Biochemist: The target is the STAS/SEC14 domain-containing protein, and the starting binder is a nanobody, with residues numbered sequentially along each chain.
Target sequence: MSLHELPFAKIIILREDIAEVMINDGVEMDVNMVGQYHDFLLSHLRAPFSLLVNKVNSYTYNFDAQQKLATLKEINVMAVVAYNRATILSTETLASYPRDERWNLKVFLNRSDAMAWLLSKQGVCSIASAYARLTGQQDTR
Starting nanobody: EVQLVESGGGLVQAGESLRLSCAASGSIENARALGWYRQPPGKQREGVAAIYKGGIESYAESVKGRFAISKANAKNTVYLQMNSLRPEDTAVYYCKVLLDRKEYWGQGTQVTVSS
Every structure and every effect we discuss is computed, with each design judged on its predicted binding interface, and nothing here has been measured. First, R32A in CDR1 together with E57Q in CDR2. Tighter or looser binding after R32A/E57Q?

Structural biologist: Much looser, by prediction. In the starting design, the binder's R32 lies against D39 on a target helix and forms a salt bridge with it. E57 only grazes E5, L6 and P7, along a target strand and the loop after it. With both swaps in, the model no longer settles on a reliable way to dock. Alanine has no charge to offer D39, which may be part of the problem, but the pair can't be separated here. The starting design remains the current lead.

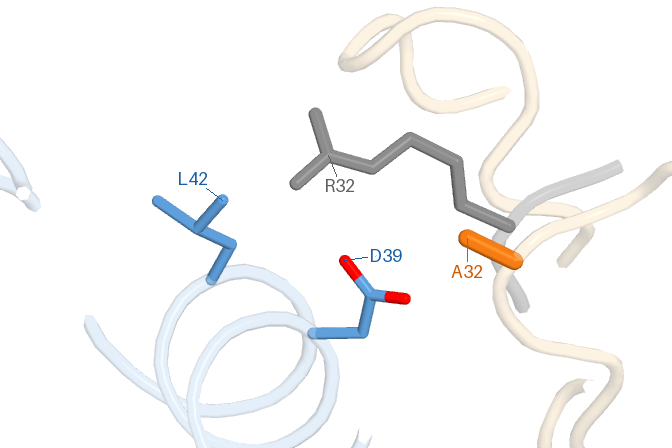
Close-up of R32A, with the old side chain in gray, the new one in orange and the target's D39 and L42 in blue. In every panel, a dashed line is a polar contact in that particular model; some don't hold up in repeat predictions, and the text doesn't count them.

Biochemist: Now a single swap in CDR2, Y52F, which removes only a hydroxyl. Say what it does to the interaction with the target.

Structural biologist: It is predicted to loosen it, by a plain margin. Y52 normally rests against D39 and F40 on the target helix. In the variant, the whole binder is modelled in a different place, with F52 against A130, Y131, L134 and T135. The ring is kept, so aromaticity alone doesn't seem to hold the original site. Losing the polar hydroxyl may matter, though the contacts show no hydrogen bond from it. The lead is unchanged.

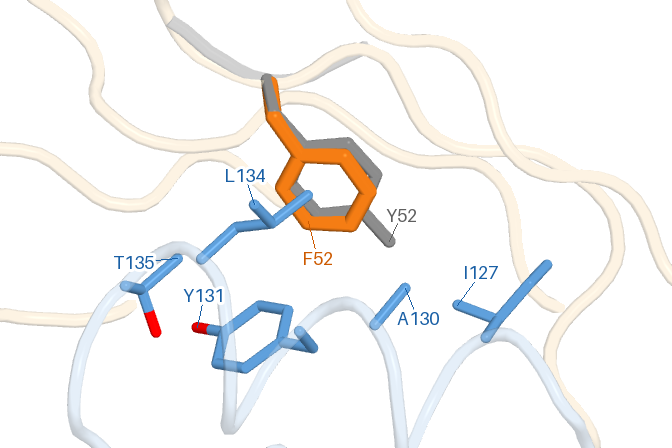
Close-up of Y52F, the old binder laid onto the new pose, with the target's I127, A130, Y131, L134 and T135.

Biochemist: Next, Y59L in CDR2 with L98S in CDR3. Does Y59L/L98S make this a better binder?

Structural biologist: No, a far worse one in the predictions. Y59 pairs backbone to backbone with the target's E5, a strand-like contact. L98 lightly touches D39, L42 and S43 on the helix. The variant has no dependable docked arrangement. Serine is smaller and more polar than leucine, so it probably suits the greasy L42 less well, but Y59L came along too and the blame can't be assigned. The starting design stays in front.

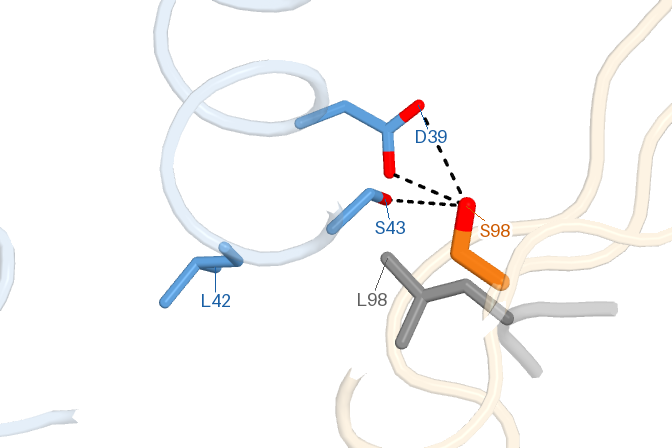
Close-up of L98S, with the target's D39, L42 and S43.

Biochemist: Then N30D in CDR1 plus I56T in CDR2. Is it correct to say that the N30D/I56T variant outperforms the current lead in binding the target?

Structural biologist: Incorrect; it is predicted to underperform badly. N30 has no steady contact with the target, whereas I56 sits against P7 and Q36. After the swaps, the model can't place the binder with any confidence. Threonine is smaller and more polar than isoleucine, so a weaker fit against P7 is a fair guess. The new negative charge at 30 could also contribute, and this design doesn't tell the two apart. The lead is still the starting design.

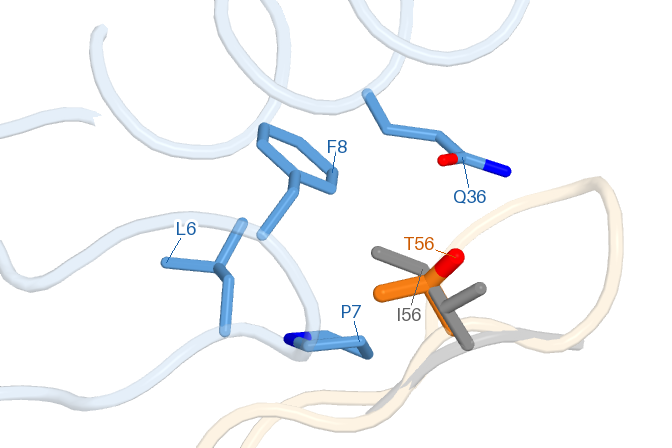
Close-up of I56T, the variant laid onto the earlier design's pose, with the target's L6, P7, F8 and Q36.

Biochemist: Back to position 52, this time Y52S, with E103Q in CDR3. Tighter or looser binding?

Structural biologist: Looser, and by a lot, according to the model. Y52 covers D39 and F40, while E103 merely brushes L42. The variant loses any trustworthy pose. Serine has no ring to lay against F40, which probably hurts, but E103Q changes a charge at the same time, so the loss belongs to the pair. Nothing is carried forward.

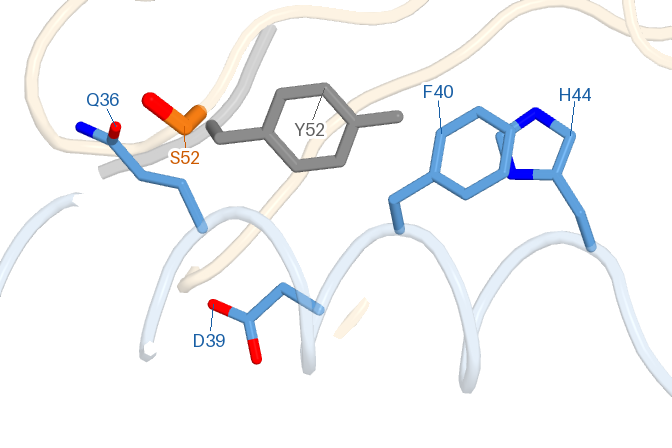
Close-up of Y52S, the variant laid onto the earlier design's pose, with the target's Q36, D39, F40 and H44.

Biochemist: What about a swap that keeps the positive charge in CDR1? Take R32K, joined by K53Q in CDR2. Say what R32K/K53Q does to the interaction.

Structural biologist: It is expected to loosen it severely. R32 has its salt bridge to D39, and K53 uses its backbone to hydrogen-bond with the target's Q36. No credible docked position comes back for the double variant. Lysine could still carry a charge toward D39, so charge at 32 evidently didn't rescue this pair. K53Q removes another positive charge, and which swap does the damage remains open. The lead holds its place.

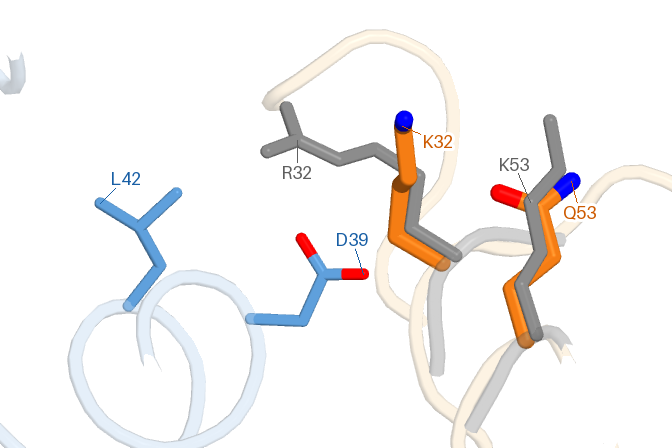
Close-up of R32K and K53Q, with the target's D39 and L42.

Biochemist: Let's isolate position 32, then, with R32I alone. Does it make this binder a better binder?

Structural biologist: No, a much worse one, as predicted. This time there is no partner swap to share the blame. R32's contact with D39 combines close packing with opposite charges, and isoleucine can supply only the packing. Once more the prediction finds no firm placement. The likely reason is that an uncharged, greasy side chain is a poor match for an acidic residue. The starting design is still the one to beat.

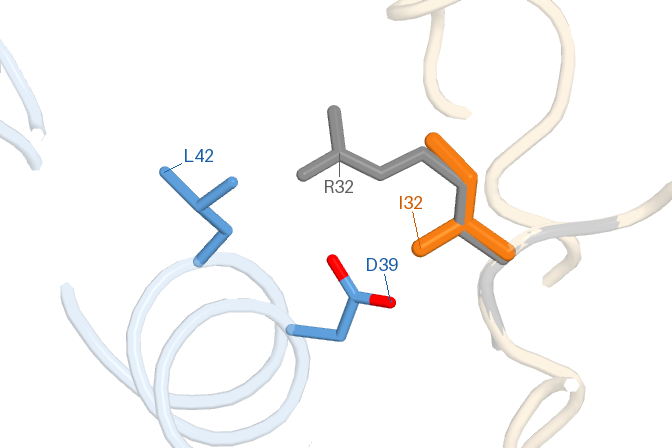
Close-up of R32I, the variant laid onto the earlier design's pose, with the target's D39 and L42.

Biochemist: Another single swap, L98F in CDR3, trading one greasy side chain for a bigger one. Is it correct to say that the L98F variant outperforms the current lead?

Structural biologist: Incorrect; the predictions put it far behind. L98 makes only light contact with D39, L42 and S43, so you might expect room to grow. Yet the variant's docking becomes unreliable. Phenylalanine keeps the greasy character but adds bulk, so size is the natural suspect. The old contacts suggest a close approach to the helix here, but they don't prove a clash. We keep the starting design.

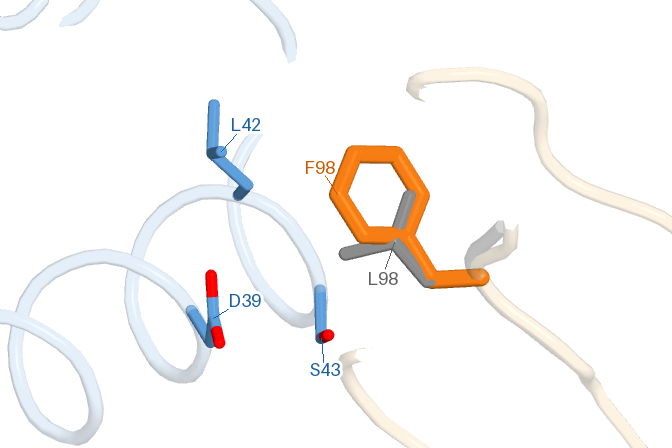
Close-up of L98F, the variant laid onto the earlier design's pose, with the target's D39, L42 and S43.

Biochemist: Suppose L98F is paired with A33S in CDR1. Tighter or looser binding after A33S/L98F?

Structural biologist: Looser again, and heavily so in the model. A33 grazes the target's S43, close to where L98 approaches the helix. With serine at 33 and phenylalanine at 98, there is still no settled pose. L98F alone was already enough for a large predicted loss, so the added hydroxyl at 33 simply fails to rescue it. Whether A33S would be harmless by itself isn't shown. The lead doesn't change.

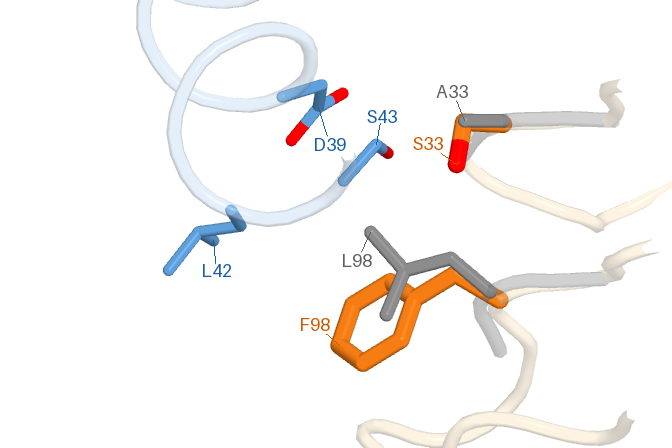
Close-up of L98F and A33S, the variant laid onto the earlier design's pose, with the target's D39, L42 and S43.

Biochemist: Still in CDR3, K96S on its own. Say what it does to the interaction with the target.

Structural biologist: It loosens it greatly, by prediction. The side chain of K96 hydrogen-bonds to the backbone of the target's S43 and also rests against that residue. Serine can hydrogen-bond too, but it is much shorter, so it probably can't reach as lysine does. The model gives no reliable pose for the variant. As this is a single swap, the predicted loss can be pinned on position 96. The starting design continues as the lead.

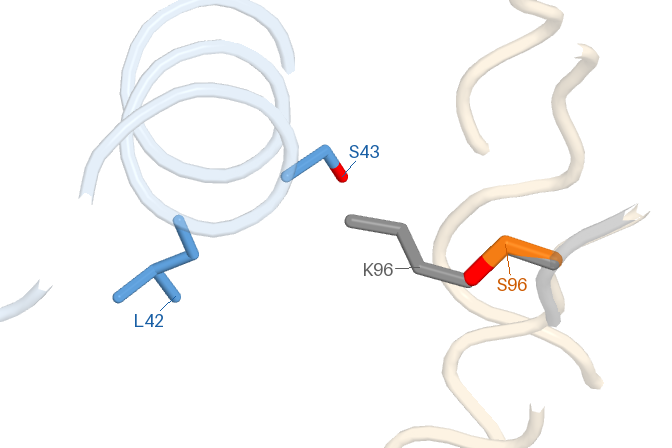
Close-up of K96S, the variant laid onto the earlier design's pose, with the target's L42 and S43.

Biochemist: Further along CDR3 there is K102A. Does it make this binder a better binder?

Structural biologist: Yes, it does, by a plain predicted margin. K102 has no steady contact with the target, and neither does A102. The swap removes a long, charged side chain that wasn't engaging anything on the target, but the contacts don't explain why that should help. K102A is carried forward, so the current lead is now the starting design plus that one swap.

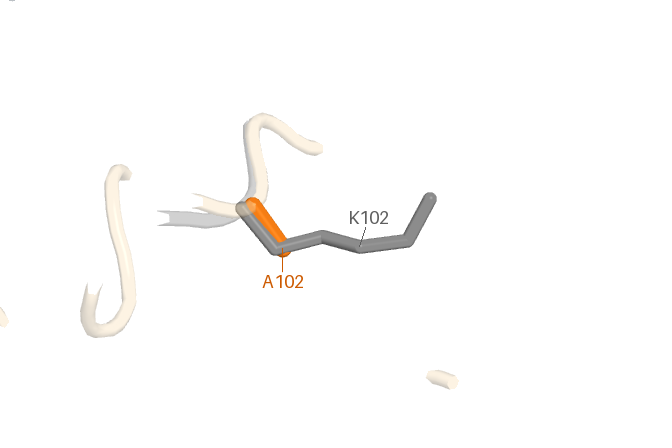
Close-up of K102A, with no target residue close enough to be drawn.

Biochemist: On top of K102A, try L99I, also in CDR3. Is it correct to say that the L99I variant outperforms the current lead?

Structural biologist: Correct; it is predicted to outperform it plainly. Residue 99 has no steady contact with the target in either form. The change shows up in its neighbors: the binder's L98 and R101 both now rest against the target's L42. Leucine and isoleucine are equally greasy but differ in shape, so a small adjustment of the loop is a plausible, unproven reason. L99I joins K102A in the lead.

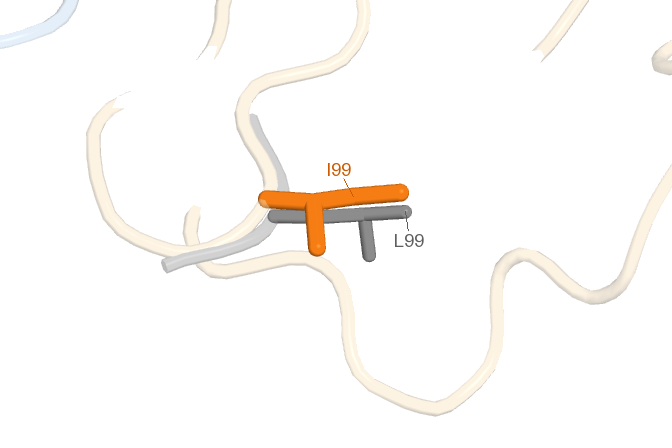
Close-up of L99I, with no target residue close enough to be drawn.

Biochemist: Now A50S in CDR2 with E103H in CDR3, added to that lead. Tighter or looser binding?

Structural biologist: Tighter, plainly so in the predictions. Residue 50 lightly touches the target's H44 before and after. E103 brushes L42, and H103 brushes both L42 and S43. Not everything improves: R101 gives up its contact with L42 and comes near K73, another positive charge. Replacing an acid beside greasy L42 may help, but the contacts don't settle it, and the pair shares the credit. Both swaps are kept, so the lead now carries K102A/L99I/A50S/E103H.

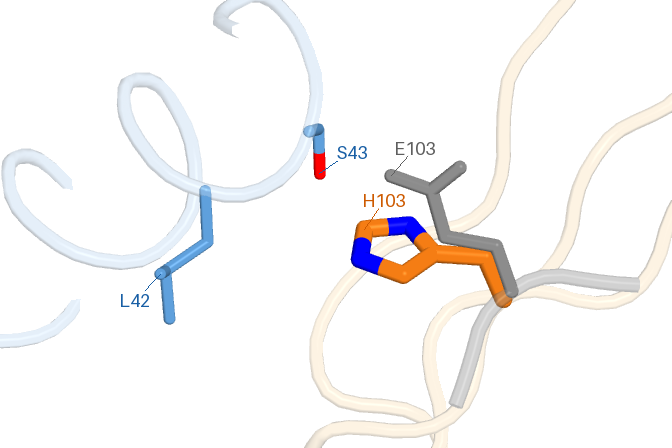
Close-up of E103H, with the target's L42 and S43.

Biochemist: With that lead, put histidine at two CDR2 positions, Y52H/Y59H. Say what this does to the interaction.

Structural biologist: It is predicted to loosen it by a large margin, even though much of the contact pattern survives. H59 keeps the backbone pairing with E5. H52 still rests against F40 but no longer against D39. Histidine's ring is smaller than tyrosine's, which may leave that part of the helix less well covered. The lost D39 contact points toward position 52, without clearing position 59. Neither swap is kept.

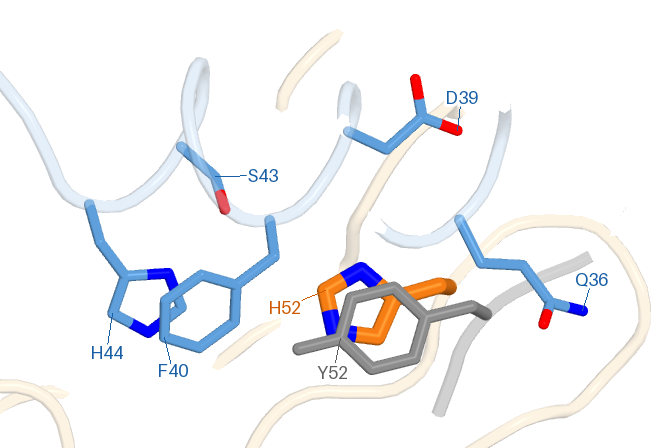
Close-up of Y52H, with the target's Q36, D39, F40, S43 and H44.

Biochemist: Next, R32Y in CDR1 with S50N in CDR2. Does R32Y/S50N make this a better binder?

Structural biologist: No, a far worse one, the model says. Y32 still lies against D39, but the salt bridge is gone. N50 gains a hydrogen bond to H44, which evidently doesn't compensate. Elsewhere, Y37 lets go of H44, S58 of L6, and R101 no longer rests against E74. Losing the charge pairing with D39 is a likely contributor, though S50N may share the blame. The four-swap lead stands.

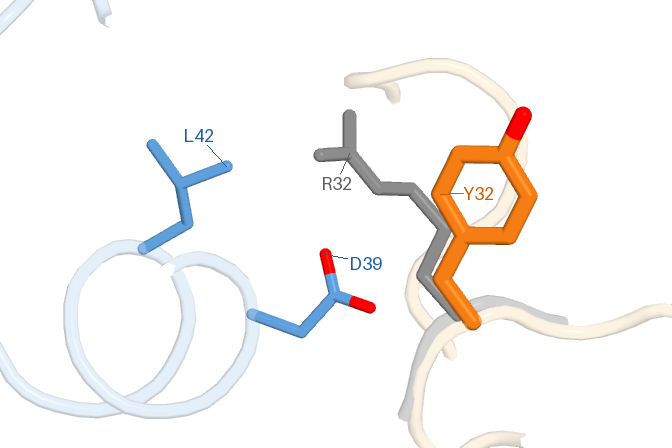
Close-up of R32Y, with the target's D39 and L42.

Biochemist: And K53R/Y59H, both in CDR2? Is it correct to say that this variant outperforms the current lead?

Structural biologist: Incorrect; predicted performance is on par. R53 keeps the backbone hydrogen bond to Q36 and adds a salt bridge with D39. H59 keeps its backbone pairing with E5. R101 regains L42 and moves away from K73. That looks like a gain on paper, yet the ranking barely moves. R32 already pairs with D39, so a second positive charge there may add little. The lead is unchanged.

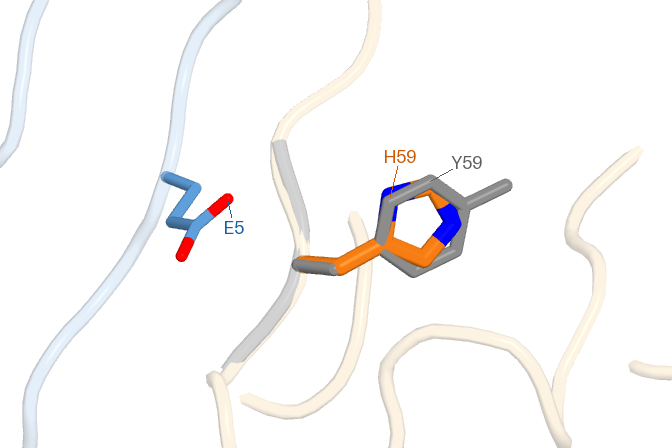
Close-up of Y59H, with the target's E5.

Biochemist: Position 59 alone, then, with Y59K. Tighter or looser binding?

Structural biologist: Neither, really; the model rates it about the same. K59 keeps the backbone pairing with E5, and no salt bridge to that acid appears. Since the contact runs through the backbone, the side chain probably has some freedom. With no predicted gain, Y59K isn't adopted.

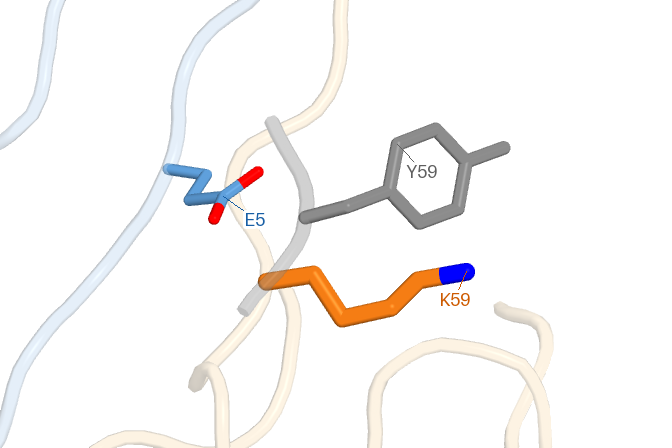
Close-up of Y59K, with the target's E5.

Biochemist: So which design finishes in front?

Structural biologist: The one carrying A50S/L99I/E103H/K102A, predicted to be far better than the start.
Final nanobody: EVQLVESGGGLVQAGESLRLSCAASGSIENARALGWYRQPPGKQREGVASIYKGGIESYAESVKGRFAISKANAKNTVYLQMNSLRPEDTAVYYCKVLIDRAHYWGQGTQVTVSS

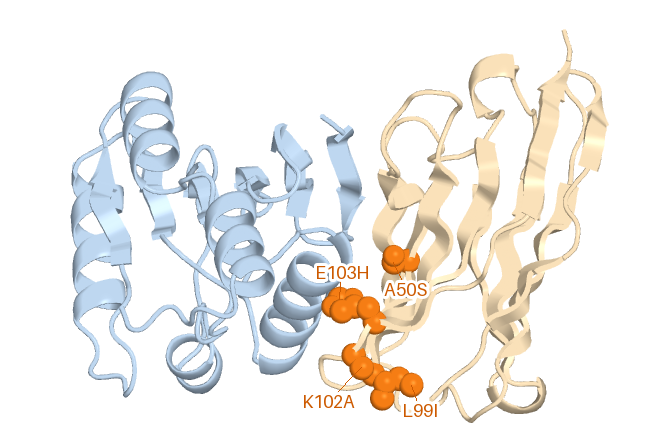
The whole final complex, with the target in pale blue, the binder in pale orange and the side chains that differ from the start as orange spheres.

Biochemist: What does this target want from a binder, then?

Structural biologist: The predictions favor a positive charge facing D39, and specifically arginine at 32. Isoleucine fails there alone; alanine, lysine and tyrosine fail in pairs, so those cases are less certain. Position 52 favors an intact tyrosine over D39 and F40: phenylalanine alone does worse, and serine and histidine do far worse alongside other swaps.

In CDR3, position 96 wants a long side chain that can hydrogen-bond to the backbone of S43, as lysine does. Position 98 favors leucine near L42. Phenylalanine is too much by prediction, and serine fails in company with Y59L. At 56, a greasy side chain against P7 looks sensible, though the only evidence is a paired swap.

Biochemist: And where is there freedom?

Structural biologist: At 59, where lysine is tolerated alone and histidine alongside K53R, with the backbone pairing to E5 intact. Arginine at 53 is tolerated in that same pair. Residues 99 and 102 show that positions without steady target contact can still matter: isoleucine and alanine are favored there. Serine at 50 and histidine at 103 are favored only as a pair.

K64 with E5 and R101 with E74 form salt bridges in the final model. They look worth keeping, but no swap tests them. What to avoid is losing the charge at 32, shortening 96, enlarging 98, or trimming the tyrosine at 52.